Antibody Fv design against a ribosomal protein eL8/eL30/eS12/Gadd45 domain-containing protein

Target sequence: MSLVEKIKEAMKKNRIVYGYREVIKFIRNNKVEIVILANNAPEKVKKMILNSNVPVEIFNGGSKEIGTICGKPYPISVIAVKAEG

Starting Fv: VH: EVQLVESGGGLVQPGRSLRLSCAASGFTISSYHMHWVRQAPGKGLEWVSGIVHNIDYTGYADSVKGRFTISRDNAKNSLYLQMNSLRAEDTALYYCAKRRGSDNSVTTEFDVWGQGTMVTVSS VL: DIQMTQSPSSVSASVGDRVTITCRATQGIRKYLAWYQQKPGKAPKLLIYAADSLESGVPSRFSGSGSGTDFTLTISSLQPEDFATYYCQQAPSFKATFGGGTKVEIK

A model of the two together, with the target as the first chain:
């Protein structure tokens, strides 16, 4: 299953956390399946996400592409897929 | 046939610098996240630094942050560790390690290791 | 950072014995756990990835199990070449953390 297919499946199940601030807040107390990071994420965002203790995948595309996949009219540098439970 | 070979270790006084090299063969270093892991004599394994292959990001253990710099030269298929302001506690065998998968995940399973290069920091 | 507690720190065993080594993470890491074997004077060798997947070329007497915080490496029948130190390692984050090691010694 491709990363895009995984994102779209998680969207259908309302299992996506959108945005860097919301992802950082969520991962402190909640389990994630994976955090997805835009390849053009700002340095601060890269450091915060890549220093977290959760699985991270770097998307082969930028924040505009992630925003489009998520059906949002704005770029998104970070999303998280919540663990199924 | 996949191989990593470290070099550049030696005996140095505290406060000095060394540059470690790691030559890769049998695979393209730019396709994988690459890491340095060290082992003090008679001690366990300690992660030192890593470099992501597909974005501009390097990470460091707190004990070396600000003193060590990881880099790579894709044309030479080589990884480097510049070690400045060396301390006695940096004395260790330094391994170069390849992350197992070539995907964009930053997980840290290491399937290929070099034999290491010894760094001794002593007065 | 995720800390890894490995036990026992050493075990004395005979050829043919079943050896079990445990590893505990300070937070859940799902199945992102690797096991390494290290012989004196040699680099670590990956045995198990994803908690229970055997790396190519590793004998089937090695097996891994566990998920979440508690993990086990089992050697079903110890062979002479298995006397070594074994390390677990949390794998979900870019910053790797290793357990303290378990030395398997000849009795």
């Amino acid at each position: 299953m491709s990363l895009v297919e995984k994102i779209k499946e998680a969207m259908k199940k309302n299992r996506i956390v959108y945005g860097y601030r919301e992802v950082i807040k969520f991962i402190r107390n909640n389990k994630v399946e994976i955090v997805i990071l835009a390849n053009n994420a700002p340095e601060k965002v890269k450091k915060m996400i890549l220093n977290s203790n959760v699985p991270v995948e770097i998307f082969n595309g930028g924040s505009k592409e992630i925003g489009t996949i998520c059906g949002k009219p704005y770029p998104i540098s970070v999303i998280a897929v919540k663990a199924e439970g | 046939e996949v191989q990593l070979v470290e070099s550049g270790g030696g005996l140095v006084q505290p406060g000095r610098s060394l540059r470690l090299s790691c030559a890769a063969s049998g695979f393209t270093i730019s396709s994988y996240h690459m890491h340095w892991v060290r082992q003090a004599p008679g001690k366990g394994l300690e992660w030192v630094s890593g470099i992501v292959h597909n974005i501009d990001y390097t990470g460091y253990a707190d004990s070396v942050k600000g003193r060590f710099t990881i880099s790579r030269d894709n044309a030479k298929n080589s990884l480097y560790l510049q070690m400045n302001s060396l301390r006695a506690e940096d004395t260790a065998l330094y391994y170069c390690a390849k992350r197992r998968g070539s995907d964009n995940s930053v997980t840290t399973e290491f399937d290929v290791w070099g034999q290491g290069t010894m760094v001794t920091v002593s007065s | 950072d995720i800390q890894m507690t490995q036990s026992p720190s050493s075990v004395s065993a005979s050829v043919g014995d079943r050896v079990t080594i445990t590893c505990r993470a300070t937070q859940g890491i799902r199945k992102y756990l690797a096991w390494y074997q290290q012989k004196p004077g040699k680099a670590p060798k990956l045995l198990i990835y994803a908690a229970d997947s055997l790396e190519s070329g590793v004998p089937s007497r090695f097996s891994g199990s566990g998920s979440g915080t508690d993990f086990t490496l089992t050697i079903s029948s110890l062979q002479p070449e298995d006397f070594a130190t074994y390390y677990c390692q949390q794998a979900p984050s870019f910053k790797a953390t290793f357990g303290g090691g378990t030395k398997v010694e000849i009795k």

The site on this eL8-family target spanned a helix carrying Lys46, Lys47, Leu50 and Asn51, the loop from Asn53 to Pro55, and the strand from Val56 to Ile58. At the start, CDR-H2 lay against the helix and Ile58, CDR-H3 paired its backbone with the strand, and the light chain covered the loop. Binder residues carry H: or L: for the heavy or light chain, target residues have no prefix, and numbering is sequential along each chain. All structures and outcomes were computed by a model; nothing was measured. Each variant was built on the parent, the best design up to that point.

H:Y57W + L:Y32I gave a large predicted loss. H:Tyr57 had rested on Lys46, Lys47 and Leu50 and hydrogen-bonded to Asn51, while L:Tyr32 had lain against Pro55. Tryptophan is bulkier and lacks the hydroxyl, and isoleucine offers proline no aromatic face. Either could have mattered, but the variant could not be placed reliably on the target.

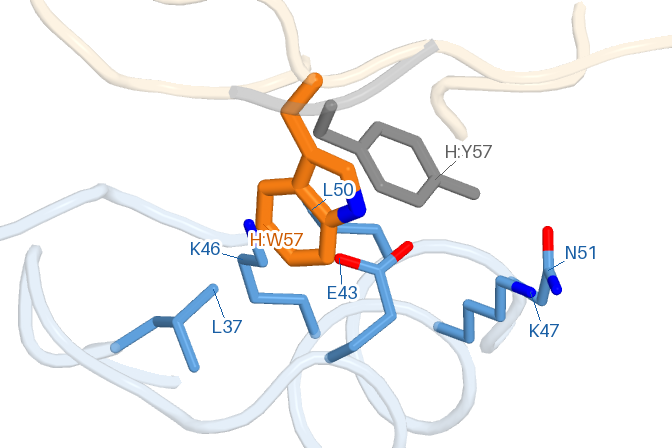
H:Y57W overlaid on the parent's pose near Lys46, Lys47, Leu50 and Asn51, with the old side chain gray, the new one orange and target residues blue. Throughout, dashed lines are the polar contacts of just the one model drawn; the discussion ignores those that don't recur across predictions.

H:Y57K + L:R30F + L:Y32W + L:S93Q was far less likely to bind, by the model, and had no dependable pose. The same two tyrosines were replaced, along with peripheral L:Arg30 and L:Ser93. A lysine beside Lys46 and Lys47 may have been repelled, although its effect could not be separated from the rest.

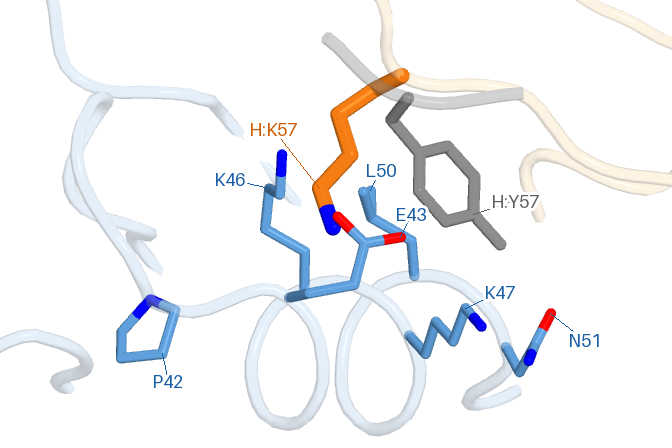
H:Y57K overlaid on the parent's pose beside Glu43, Lys46, Lys47, Leu50 and Asn51.

With H:N54V + H:I55L + H:N104P + H:S105Y, predicted binding was sharply reduced. In the parent, H:Asn54, H:Ile55 and H:Asn104 all met Ile58, the last through backbone hydrogen bonding as well, and H:Ser105 only brushed the strand. Proline has no amide hydrogen and restricts the backbone, so it may have disrupted the strand pairing. The modelled complex was too uncertain to confirm this.

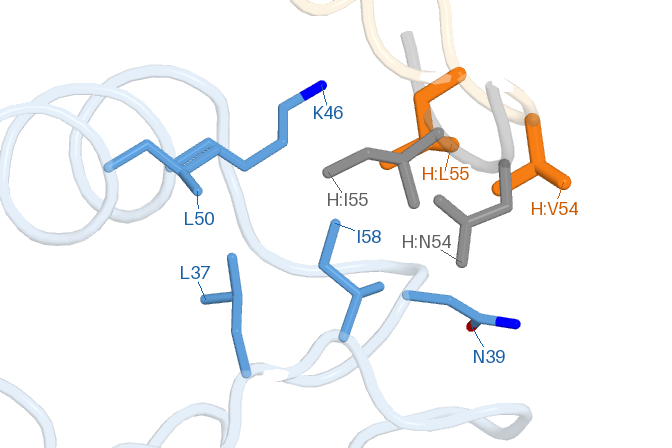
H:N54V + H:I55L superimposed on the parent's pose near Leu37, Asn39, Lys46 and Ile58.

Predicted affinity also decreased steeply for H:V52T + L:R30N. H:Val52 had only grazed Ile58, as L:Arg30 had Val32 and Glu33, yet the variant found no clear binding position. Such marginal contacts did not explain the loss.

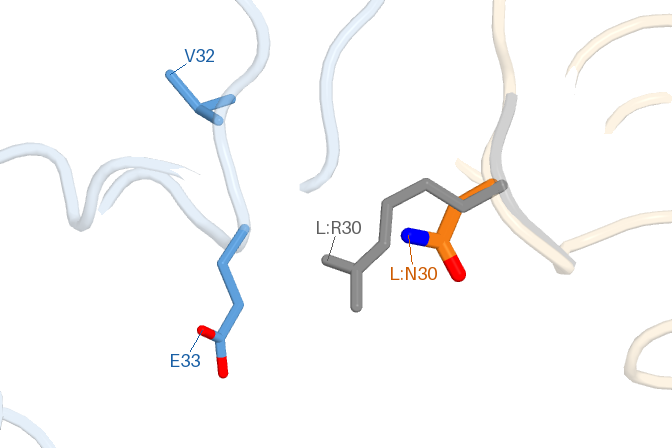
L:R30N overlaid on the parent's pose next to Val32 and Glu33.

L:F94V alone produced a large predicted loss. L:Phe94 had scarcely reached Leu50, but with valine the model could no longer position the Fv with confidence. The ring may have supported the neighbouring binding loops, since its target contact seemed too slight to account for the result.

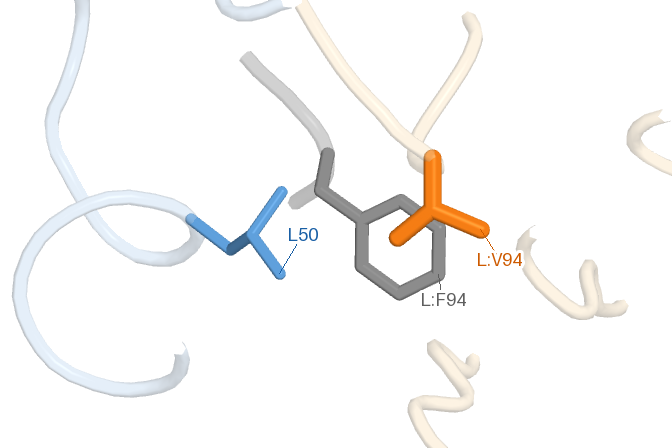
L:F94V beside Leu50.

L:R30Q + L:P92Y brought a large predicted gain and became the parent. L:Gln30 hydrogen-bonded to the backbone of Val32 and Glu33, which arginine had hardly touched. L:Tyr92 lay along Asn53, Val54 and Pro55, whereas proline had reached only Pro55. Nearby, L:Gln27 gained a hydrogen bond to the Asn53 backbone. An amide suits exposed backbone and a broad ring can cover a loop, so either mutation, or both, may have helped.

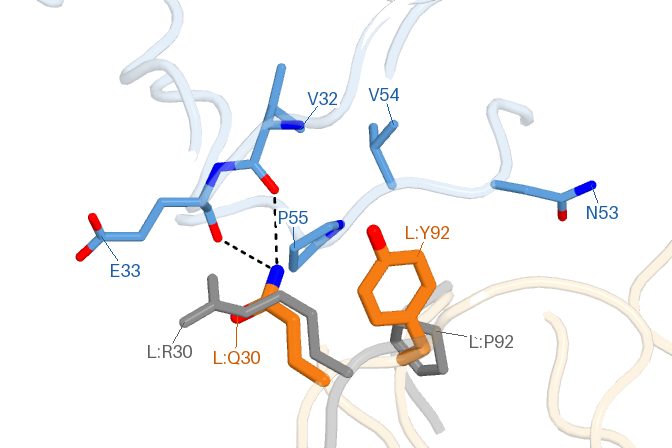
L:R30Q + L:P92Y with Val32, Glu33, Asn53, Val54 and Pro55.

Against this new parent, H:I55Y + H:Y57T + H:N104F + H:V106L greatly reduced predicted binding. H:Tyr55 kept Ile58 but lost Asn39 and Lys46. H:Thr57 hydrogen-bonded to Glu43 instead of Asn51, and H:Leu106 no longer met Ile58. Contacts made by H:Asn54, H:Asp56 and L:Gln27 also disappeared. New packing of H:Phe104 against Asn60 and L:Phe94 against Leu50 apparently did not compensate for the poorer fit of CDR-H2.

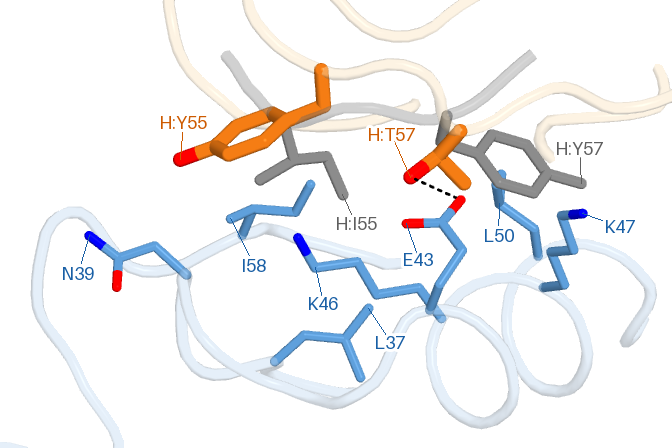
H:I55Y + H:Y57T among Asn39, Glu43, Lys46, Leu50 and Ile58.

H:N54L left predicted binding essentially unchanged, and the parent was kept. Leucine sat against Ile58 just as asparagine had, suggesting that a more hydrophobic side chain of similar size added little here.

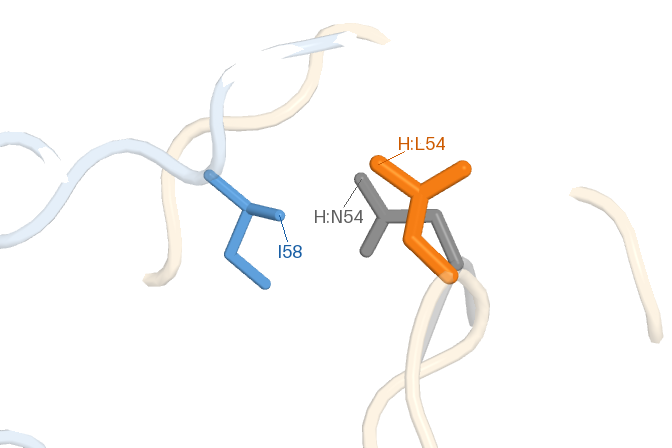
H:N54L next to Ile58.

By the model, H:N54F + H:D56R + H:S105W + L:Q30L made binding much less likely. No reliable pose emerged. Leucine could not supply the side-chain hydrogen bonding available to L:Gln30 near Val32 and Glu33. H:Asp56 had made a backbone hydrogen bond to Lys46, and arginine reversed the charge near that lysine. These changes, or crowding by the new aromatic rings, were all plausible causes.

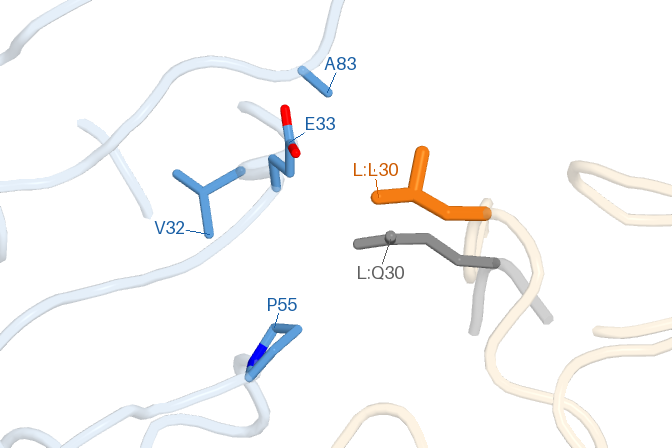
L:Q30L with Val32, Glu33, Pro55 and Ala83.

Predicted affinity decreased with H:V106I. Like valine, isoleucine sat among Leu50, Val56 and Ile58 and paired its backbone with Val56. The unchanged contacts did not explain the loss, though this hydrophobic patch between helix and strand may have had little room for an extra carbon.

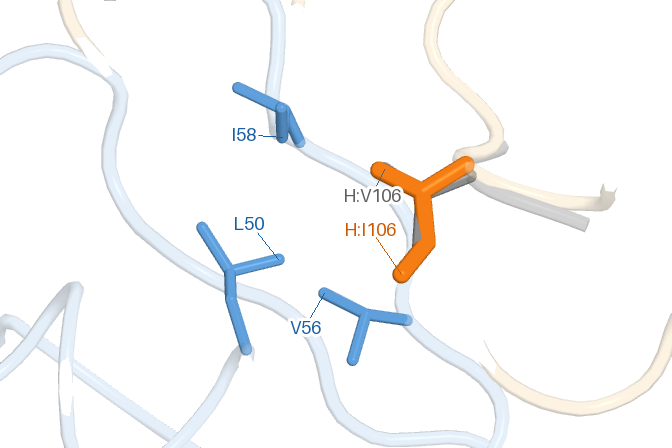
H:V106I among Leu50, Val56 and Ile58.

H:N54L + H:N104G + H:T107S + L:D52S improved predicted binding, and all four mutations were carried forward. H:Gly104 kept the backbone pairing with Ile58 but gave up asparagine's packing and additional hydrogen bond, while H:Leu54 stayed against Ile58. Neither H:107 nor L:52 had steady target contact before or after. H:Asp103 came close to the like-charged Glu57, and L:Gln27 lost its bond to Asn53. The contacts therefore offered no clear reason for the gain, and no single mutation could be credited.

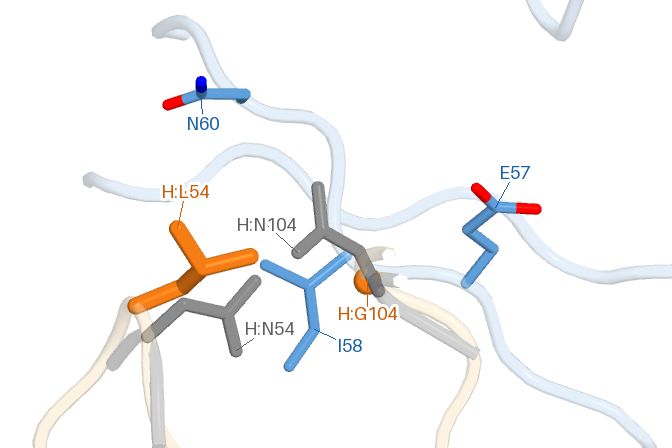
H:N54L + H:N104G near Glu57, Ile58 and Asn60.

H:V52L gave a further predicted gain and joined the parent. Where valine had only skimmed Ile58, leucine packed against Leu50. H:Ile55 also gained contact with Leu37, and H:Tyr57 with Lys46. The longer nonpolar side chain probably filled a gap and seated CDR-H2 better on the helix, which the short, polar threonine tried earlier would not have done.

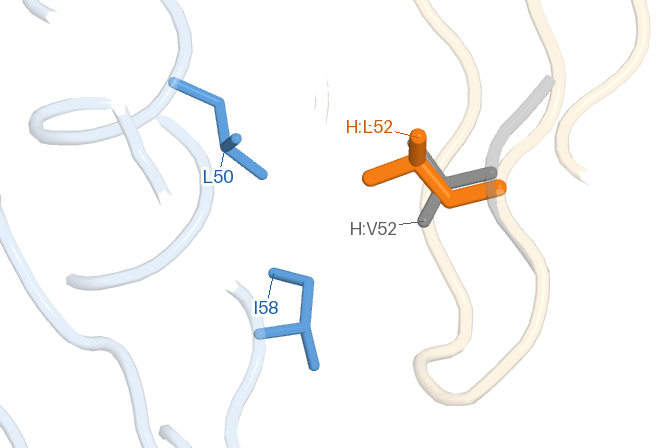
H:V52L with Leu50 and Ile58.

For H:Y57Q + L:S93H, predicted affinity decreased markedly. In the parent, H:Tyr57 lay on Lys46 and Leu50 and bonded to Asn51, and L:Ser93 by now touched and hydrogen-bonded to Asn53. The variant had no trustworthy pose, and disruption at either the helix or the loop could have been responsible.

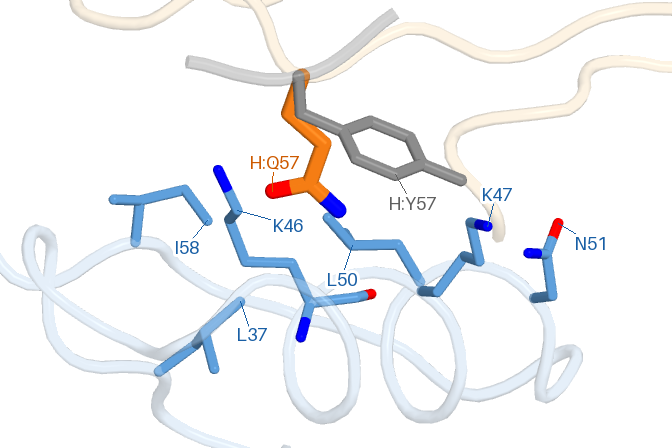
H:Y57Q superimposed on the parent's pose near Lys46, Lys47, Leu50 and Asn51.

H:Y57N on its own made the Fv far less likely to bind, by the model, and left its placement uncertain. This isolated the importance of the tyrosine. Asparagine can hydrogen-bond, but was probably too short to cover Lys46 and Leu50 while reaching Asn51. None of the replacements tried here combined a ring with a hydroxyl.

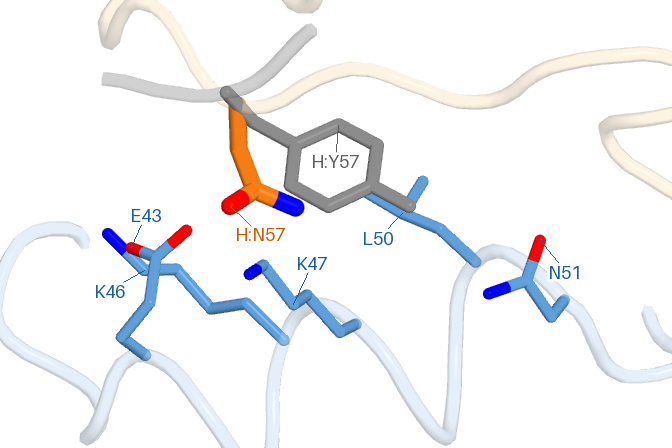
H:Y57N beside Glu43, Lys46, Lys47, Leu50 and Asn51.

Predicted binding was about the same with H:G104R, so glycine was retained. Arginine preserved the backbone pairing with Ile58, added packing against Glu57, Ile58 and Asn60, and hydrogen-bonded to the backbone of Ile58 and Phe59. H:Asp103 no longer sat close to Glu57, but H:Ile55 lost Leu37. That loss, or the cost of ordering a long side chain, may have offset the added contacts.

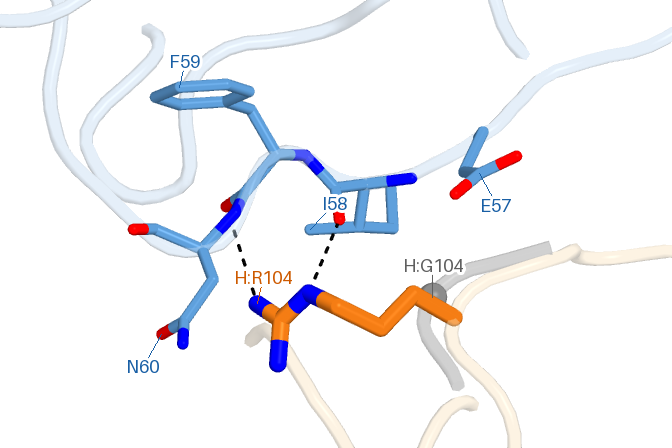
H:G104R with Glu57, Ile58, Phe59 and Asn60.

The best design overall carried H:V52L + H:N54L + H:N104G + H:T107S + L:R30Q + L:D52S + L:P92Y. It showed a large predicted gain over the start, and its interface was modelled with confidence.

Final Fv: VH: EVQLVESGGGLVQPGRSLRLSCAASGFTISSYHMHWVRQAPGKGLEWVSGILHLIDYTGYADSVKGRFTISRDNAKNSLYLQMNSLRAEDTALYYCAKRRGSDGSVSTEFDVWGQGTMVTVSS VL: DIQMTQSPSSVSASVGDRVTITCRATQGIQKYLAWYQQKPGKAPKLLIYAASSLESGVPSRFSGSGSGTDFTLTISSLQPEDFATYYCQQAYSFKATFGGGTKVEIK

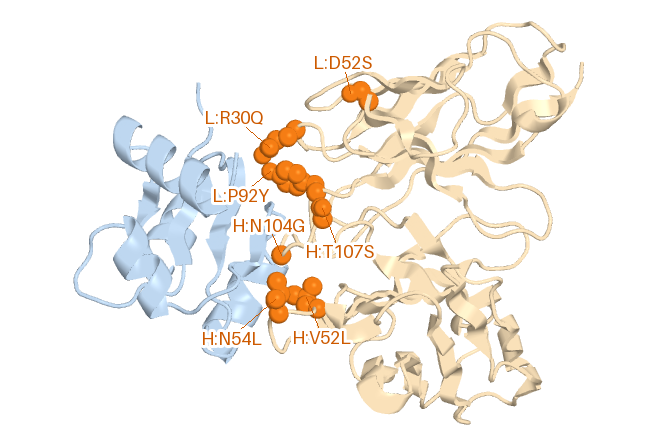
The whole final complex, with the target pale blue, the binder pale orange and side chains that differ from the start as orange spheres.

On the target's helix, the predictions favored tyrosine at H:57, covering Lys46 and Leu50 and bonding to Asn51, with leucine at H:52 also reaching Leu50. H:Ile55 and H:Asp56 supported this patch, though neither was tested alone. Along the strand, they favored backbone pairing from H:104 and H:106, with valine preferred to isoleucine at H:106. Side-chain identity mattered less at H:104, where glycine and arginine were comparable, and at H:54, where asparagine and leucine were. In the light chain, they favored the combination of glutamine at L:30 for the Val32 and Glu33 backbone and tyrosine at L:92 across the Asn53 to Pro55 loop, which L:Tyr32 and L:Ser93 also contacted.

The clearest changes to avoid, by the model, were replacing H:Tyr57, enlarging H:Val106 and shrinking L:Phe94 despite its slight target contact. Proline in the paired stretch of CDR-H3 and positive charge near Lys46 and Lys47 were also suspect, but appeared only alongside other mutations.